# Reading an antibody interface with a helix-turn-helix protein

The target is a helix-turn-helix protein from Leucobacter luti, possibly a single domain of it: MRTFGDNVRAQRMQRGLSQQVISADLHMDQSFFASIERGKRNLTFKTAQKIADGLDVDLLTLLTLAPELPNDKNKEGSPT

The starting binder is an antibody Fv: VH: EVKLQESGPSLVKPSQTLSLTCSVTGDSISTNYWSWIRQFPGNRLEYMGFVGPRRLTLYNPSLKSRISITRDTSKNQYYLDLNSVTTEDTAVYYCANVGLDYWGQGTTVTVSS VL: DIELTQSPATLSVTPGNSVSISCRASQSVTNSDDDKNLFWYQQKSHESPRLLIKYISTLESGIPSRFSGSGSGTDFTLSINSVETEDLAVYFCQQNYNSPATFGGGTKLEIK

Co-folded model of the target and the binder:
Amino acid sequence: MRTFGDNVRAQRMQRGLSQQVISADLHMDQSFFASIERGKRNLTFKTAQKIADGLDVDLLTLLTLAPELPNDKNKEGSPT
Amino acid sequence: EVKLQESGPSLVKPSQTLSLTCSVTGDSISTNYWSWIRQFPGNRLEYMGFVGPRRLTLYNPSLKSRISITRDTSKNQYYLDLNSVTTEDTAVYYCANVGLDYWGQGTTVTVSS
Amino acid sequence: DIELTQSPATLSVTPGNSVSISCRASQSVTNSDDDKNLFWYQQKSHESPRLLIKYISTLESGIPSRFSGSGSGTDFTLSINSVETEDLAVYFCQQNYNSPATFGGGTKLEIK
Repeated sequence: MRTFGDNVRAQRMQRGLSQQVISADLHMDQSFFASIERGKRNLTFKTAQKIADGLDVDLLTLLTLAPELPNDKNKEGSPT
Repeated sequence: EVKLQESGPSLVKPSQTLSLTCSVTGDSISTNYWSWIRQFPGNRLEYMGFVGPRRLTLYNPSLKSRISITRDTSKNQYYLDLNSVTTEDTAVYYCANVGLDYWGQGTTVTVSS
Repeated sequence: DIELTQSPATLSVTPGNSVSISCRASQSVTNSDDDKNLFWYQQKSHESPRLLIKYISTLESGIPSRFSGSGSGTDFTLSINSVETEDLAVYFCQQNYNSPATFGGGTKLEIK
């Protein structure tokens, strides 16, 4: 099952955001944000909710989905 | 379908402010990040900056003292203001989302006396 | 700023042949955790750029499979297998790993 960090990365990439952009938007250190995506941080509920709000997605979605990272298979799911 | 359309003057005099509007349909500007890009004669592309939700802006350092990107969510529009223009600011100006998968058609701006 | 250097500047090809376009970054635009911030665009005459390849190698929806991308670190390639006359365009690479996002200088593909 994919971790919170994997789901955060997938949602960010789906929106076309770099780690630099989303971390600046969240007032979060970029290397700290990168470590969250790698699963290297224990997060408070408050920090996890802040990330969910920044991505405009429910925190439960980030905790429970097993997303496919963007690659050649994801084109049929693209919003158009 | 998301669509973006640039509008504004095609001719601006040196030292004036270039002001452009991007009108967005098919999506709300309030939840996404919206960019300006320009293309100089000779094809070189320059990313100018974006405005995001919560009004975060990020500007190319080469433009930072001259550029302002703002938005009006009630009109579903966002704007470029570029101050103190010179002939070197002559370009085609594009609006686009931050992922650069939706682009406007571009508007040509000439800076000339 | 991360500079992207494309080569060649101009490429001339007979339809049906294959080509490769190089993009070299002045510093890495990938990291060890699979962040792949390199993109390719096609621009036909009098049109806005069109996204072809996202994240180094992922085809954008609606892009023909004859296009492909590869590379890592600082060295990236756009490949077009069996070029068609409709592929006449200028091709750009773009990174958004570090602000500001930057574009390569472009490669003009000409059809013989």

Numbering runs sequentially along each chain, and binder residues are marked VH or VL. Every structure and outcome here is a computational prediction, unconfirmed by experiment.

The site is largely helical. VH Tyr33, Phe50 and Leu56 cover target Leu17, Val21, Ala24 and Asp25, while VH Arg54 pairs with that aspartate. VL Asp33 and Asp35 face target Arg9, Arg12 and Arg38, and VL Tyr55 rests on target Met13. Each mutant is built from, and compared with, the best design so far, called the working design.

## CDR-L3 and the VH loops around target Asp25

VL Tyr97, in CDR-L3, only grazes target Gln20. What does VL Tyr97→Leu do?

Result: The mutant ranks better and becomes the working design. Leucine just brushes target Ser18 and Gln20, so the contacts do not explain the gain.

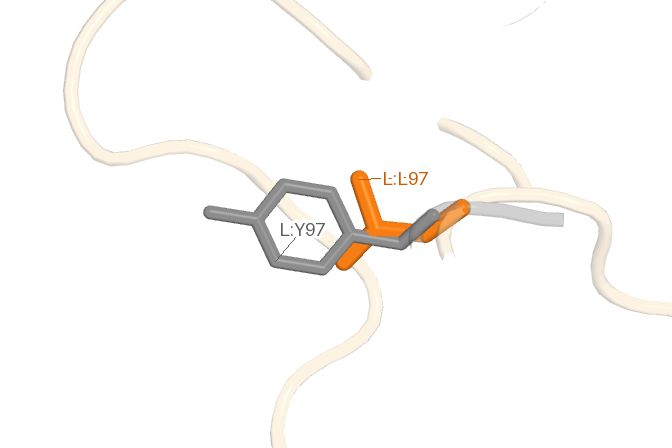
VL Tyr97→Leu is shown with the old side chain gray and the new one orange; target residues, blue in these close-ups, are too distant to appear here. Dashes in these pictures mark polar contacts in a single prediction; the text counts only contacts that most of the models share.

VH Arg54, in CDR-H2, forms a salt bridge with target Asp25 and lies against target Gly54, hydrogen bonding to its backbone. How does VH Arg54→Lys fare?

Result: The predicted effect is strongly negative, and no reliable pose emerges. Lysine keeps the charge, which suggests that arginine's reach and multiple hydrogen bond donors also matter.

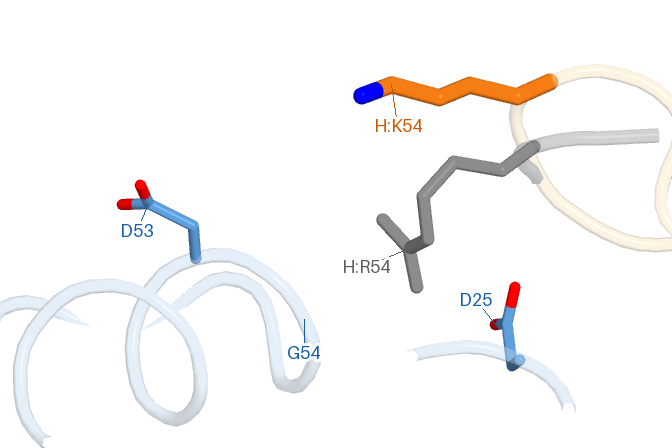
VH Arg54→Lys is overlaid on the earlier pose beside target Asp25, Asp53 and Gly54.

In CDR-H1, VH Thr31 touches target Asp56, and VH Tyr33 covers target Leu17, Val21 and Asp25, hydrogen bonding to the last. In CDR-H2, VH Leu56 meets target Ala24 and Asp25. What follows from VH Thr31→Val/Tyr33→Ser/Leu56→Tyr?

Result: This mutant is far inferior by the score and cannot be placed with confidence. Losing the ring at VH 33 is a plausible cause, but any of the substitutions could contribute.

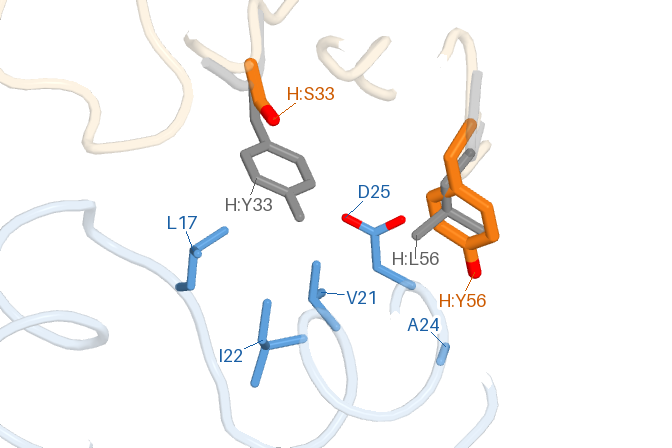
VH Tyr33→Ser/Leu56→Tyr is overlaid on the earlier pose with target Leu17, Val21, Ile22, Ala24 and Asp25.

## CDR-L1 and CDR-H3

VL Asn31, in CDR-L1, lightly touches target Gln19. What happens with VL Asn31→Gly?

Result: The substitution is predicted to be harmless but no help, and is not kept. Glycine makes no lasting contact. VL Asp35 recovers a salt bridge to target Arg9, absent from the working design's model, but leaves target Gln19, and VH Arg54 loses its packing against target Gly54. These shifts may cancel.

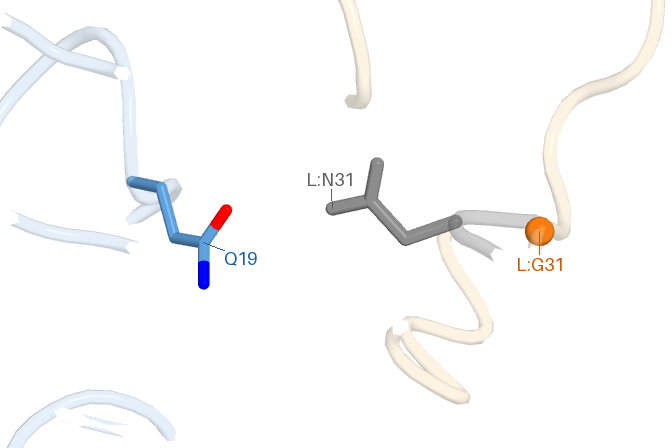
VL Asn31→Gly appears beside target Gln19.

VL Asp35 pairs with target Arg12, touches target Gln19 and sits near the similarly charged target Glu37. What if it changes along with VL Asn31, in VL Asn31→Thr/Asp35→Glu?

Result: The pair is expected to enhance affinity, and both are carried forward. Threonine has no steady contact, while glutamate bridges target Arg9 and Arg12, still beside Gln19 and Glu37. The longer acid may reach both arginines more comfortably, although neither substitution is tested alone.

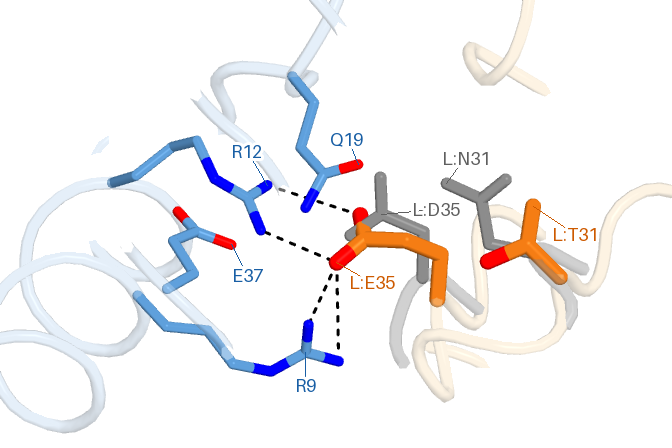
VL Asn31→Thr/Asp35→Glu is shown with target Arg9, Arg12, Gln19 and Glu37, the old binder overlaid on the new pose.

VH Val98, in CDR-H3, skims target Arg15, Gly16 and Leu17. How does VH Val98→Ile compare?

Result: It is superior by the score and joins the working design. Isoleucine settles against target Leu17, its extra carbon probably turning a marginal contact into useful hydrophobic packing.

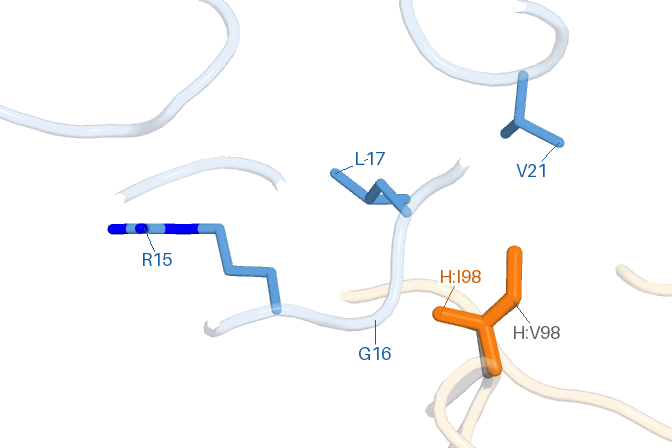
VH Val98→Ile faces target Arg15, Gly16, Leu17 and Val21.

VL Lys36, in CDR-L1, has no persistent partner on the target. What is the effect of VL Lys36→Asn?

Result: The ranking is about the same, and the working design stands. Asparagine also finds no partner, and VL Glu35 slips off target Gln19 at little apparent cost.

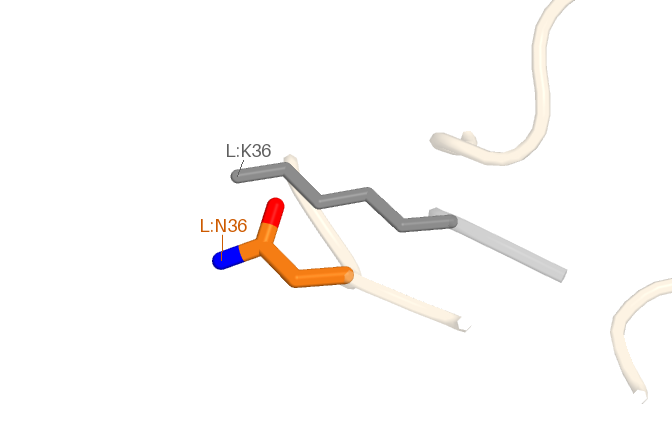
VL Lys36→Asn is shown with no target residue near enough to draw.

## The target helix from Gln20 to Leu26

VH Tyr33 lies across target Leu17, Val21 and Asp25 and hydrogen bonds to the aspartate. What does VH Tyr33→Met bring?

Result: It is predicted to be very harmful, leaving no dependable pose. Methionine is hydrophobic but has neither ring nor hydroxyl, so this patch probably needs one or both.

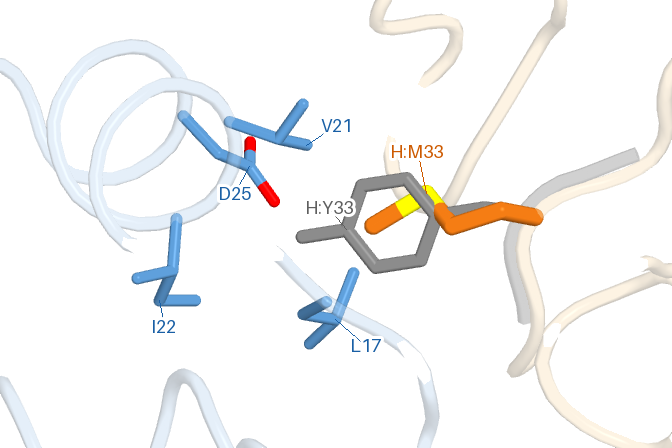
VH Tyr33→Met is overlaid on the earlier pose with target Leu17, Val21, Ile22 and Asp25.

VH Arg54 still links target Asp25 and Gly54. How does the design respond to VH Arg54→Ala?

Result: It ranks far worse. Alanine holds neither partner, the pose moves, and VH Leu56 leaves target Ala24. A new backbone hydrogen bond from VH Thr31 to target Arg15 evidently cannot compensate, suggesting that the arginine anchors the binder.

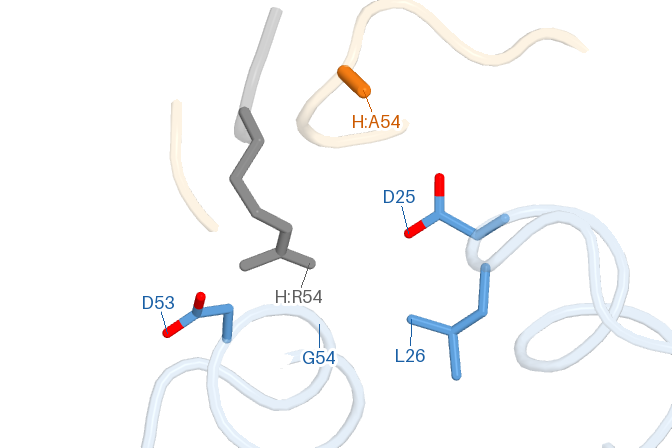
VH Arg54→Ala appears with target Asp25, Leu26, Asp53 and Gly54.

While VH Arg54 holds those same partners, VH Ile98 touches target Leu17, and VL Ser32 in CDR-L1 has no steady contact. What comes of VH Arg54→Lys/VH Ile98→Thr/VL Ser32→Glu?

Result: A large loss of affinity is expected, and the pose is uncertain. Lysine alone was very damaging in an earlier design and may account for this, so the other substitutions cannot be judged.

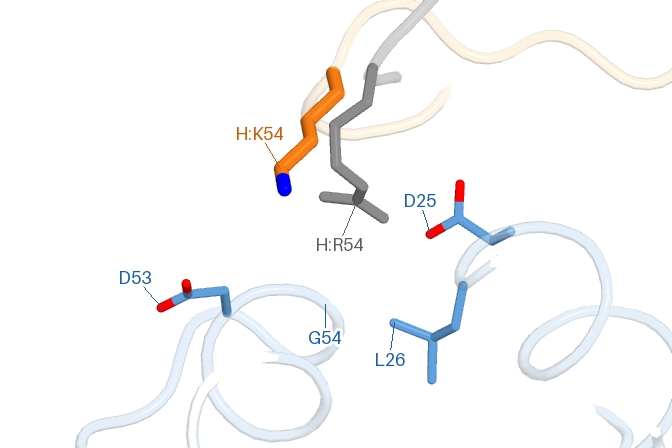
VH Arg54→Lys is drawn with target Asp25, Leu26, Asp53 and Gly54.

VL Asn98, in CDR-L3, makes glancing contact with target Gln20. Where does VL Asn98→Tyr rank?

Result: Far worse than the working design. Tyrosine still only grazes target Gln20, while VL Asp33 loses its packing against target Arg38. The bulky ring may disturb the neighboring loop, though the contacts hardly explain so large a drop.

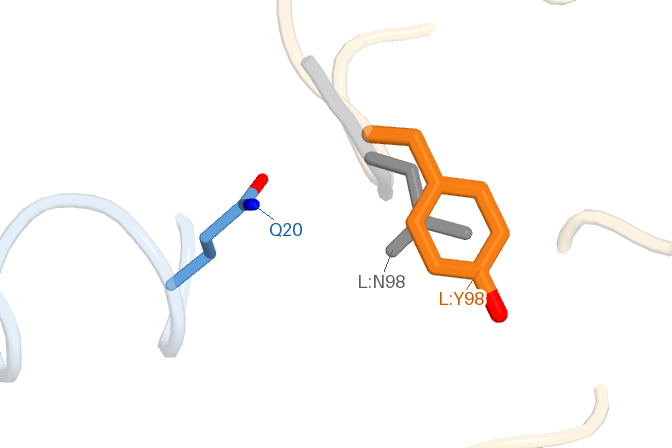
VL Asn98→Tyr sits beside target Gln20.

An amide can also donate hydrogen bonds. With target Asp25 and Gly54 as the arginine's partners, what does VH Arg54→Asn do?

Result: The predicted effect is sharply negative. Asparagine scarcely reaches target Asp25, and the VH Thr31 backbone again bonds to target Arg15. The side chain is probably too short, besides lacking the charge.

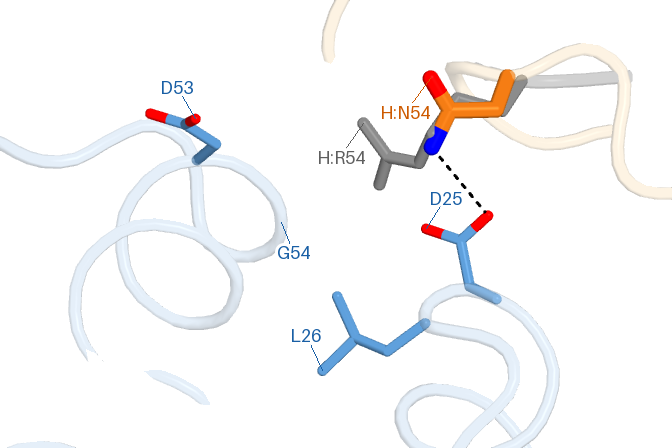
VH Arg54→Asn is shown with target Asp25, Leu26, Asp53 and Gly54.

## CDR-H2 and the other loops at the site

VH Gly52 in CDR-H2, VL Lys36 in CDR-L1 and VL Ile56 in CDR-L2 all lack steady target contacts. What happens with VH Gly52→Ser/VL Lys36→Asn/VL Ile56→Val?

Result: The combination is predicted to be helpful, and all three enter the working design. Serine hydrogen bonds to target Asp25, while neither new VL residue engages the target. VH Arg54 now also rests on target Leu26, and VL Glu35 trades target Gln19 for Met13. Serine is the likeliest contributor, since VL Lys36→Asn alone was neutral, but its effect is not separated from the others.

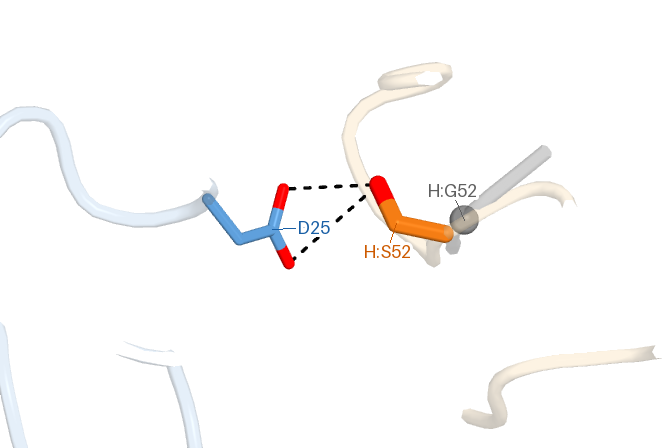
VH Gly52→Ser lies next to target Asp25.

VH Ser52 now donates a hydrogen bond to target Asp25. How does VH Ser52→Asn perform?

Result: By the score, it is far inferior. Asparagine keeps the bond, but VH Arg54 leaves target Leu26 and VL Tyr55 loses its hydrogen bond to the target Met13 backbone. The larger side chain may fit only by unsettling other contacts.

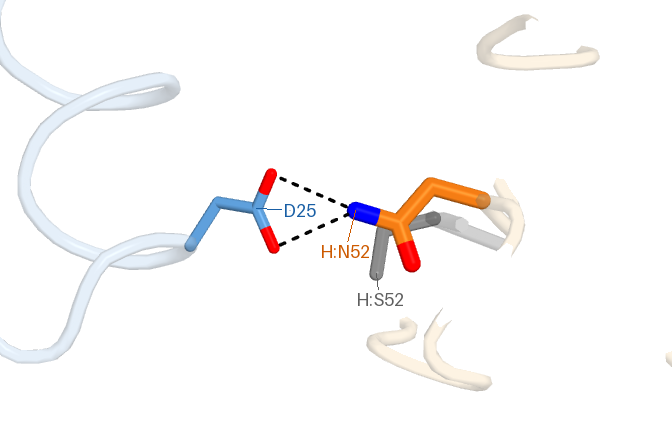
VH Ser52→Asn is drawn with target Asp25.

VH Arg54 now lies against target Asp25 and Leu26, retaining its salt bridge and its bond to the target Gly54 backbone. What about VH Arg54→Gln?

Result: This substitution is expected to reduce affinity. Glutamine touches target Asp25 but supplies none of the other interactions. Together, the replacements suggest that charge, length and hydrogen bonding geometry all count here.

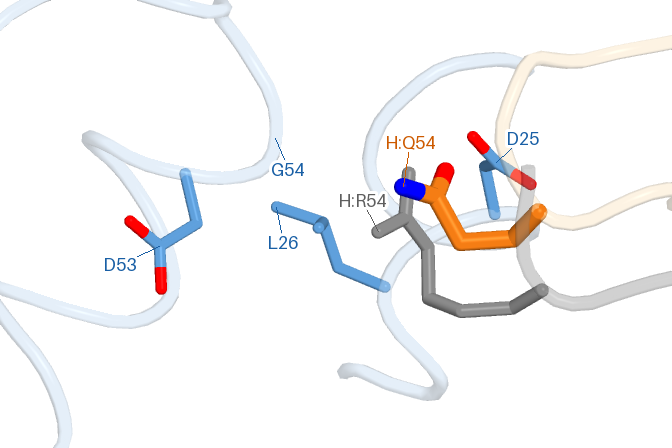
VH Arg54→Gln faces target Asp25, Leu26, Asp53 and Gly54.

VH Ile98 leans on target Leu17. What does VH Ile98→Pro change?

Result: The mutant ranks worse. Proline has no stable contact, and the binder shifts. VL Glu35 loses its packing and VL Tyr55 its hydrogen bond at target Met13, the tyrosine bonding instead to the target Leu17 backbone. VH Ser52 and Leu100 gain packing against target Asp25 and Arg15, respectively. Lost hydrophobic contact and a constrained loop probably outweigh these gains.

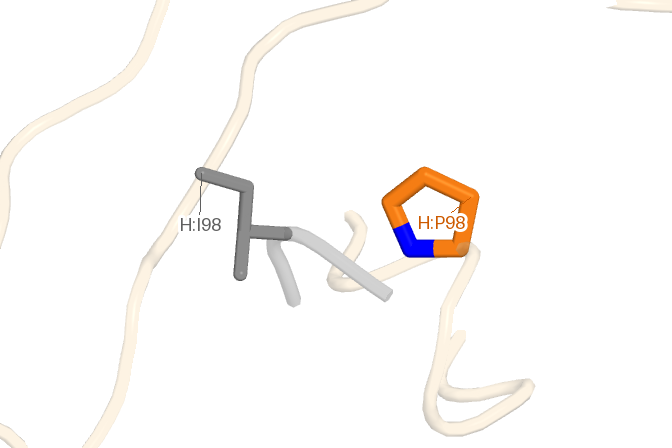
VH Ile98→Pro is shown with the old binder overlaid on the new pose and no target residue near enough to draw.

VH Ser52 bonds to target Asp25, and VH Leu56 covers target Ala24 and Asp25. What is the outcome of VH Ser52→Arg/Leu56→Ala?

Result: The pair is predicted to be highly harmful, with no trustworthy pose. Arginine may crowd the space despite its complementary charge, and alanine may give up packing; their effects cannot be separated.

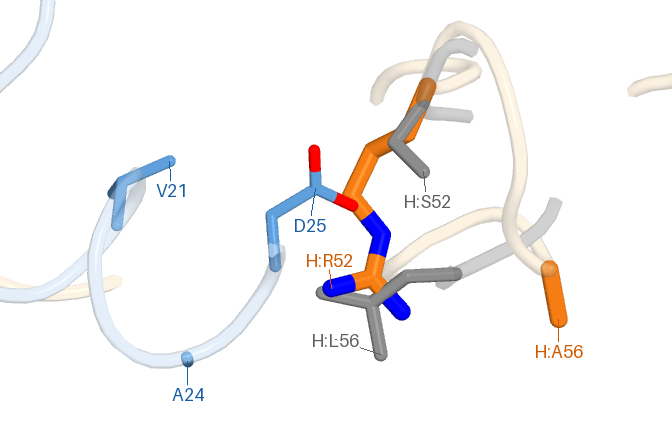
VH Ser52→Arg/Leu56→Ala appears with target Val21, Ala24 and Asp25.

## The whole interface

The best design carries VH Gly52→Ser/Val98→Ile and VL Asn31→Thr/Asp35→Glu/Lys36→Asn/Ile56→Val/Tyr97→Leu. It ranks far better than the start, and its interface is predicted with confidence.

Its sequences are: VH: EVKLQESGPSLVKPSQTLSLTCSVTGDSISTNYWSWIRQFPGNRLEYMGFVSPRRLTLYNPSLKSRISITRDTSKNQYYLDLNSVTTEDTAVYYCANIGLDYWGQGTTVTVSS VL: DIELTQSPATLSVTPGNSVSISCRASQSVTTSDDENNLFWYQQKSHESPRLLIKYVSTLESGIPSRFSGSGSGTDFTLSINSVETEDLAVYFCQQNLNSPATFGGGTKLEIK

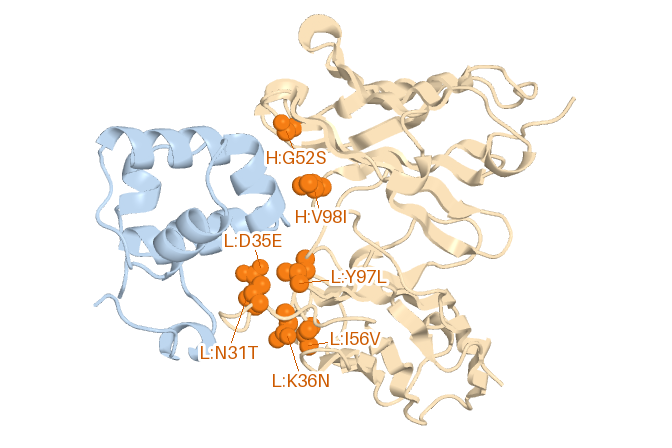
The final complex shows the target in pale blue and the binder in pale orange, with side chains that differ from the start as orange spheres.

The predictions favor a binder that surrounds target Asp25, using tyrosine at VH 33, a small hydrogen bond donor such as serine at VH 52, and arginine at VH 54, which also reaches the target Gly54 backbone. Hydrophobic side chains flank this cluster, with VH Ile98 on target Leu17, VH Phe50 on target Val21 and VH Leu56 on target Ala24.

On the VL side, the favored model places acids against the target's arginines: VL Asp33 at Arg38, and VL Glu35 at Arg9 and Arg12. VL Tyr55, Asn96 and Ser99 add hydrogen bonds to target Met13, Gly16 and Gln20, respectively, although these binder positions are not varied.

The predictions argue against replacing VH Tyr33 or VH Arg54, even with lysine for the latter. They also disfavor side chains larger than serine at VH 52, proline at VH 98 and a bulky ring at VL 98.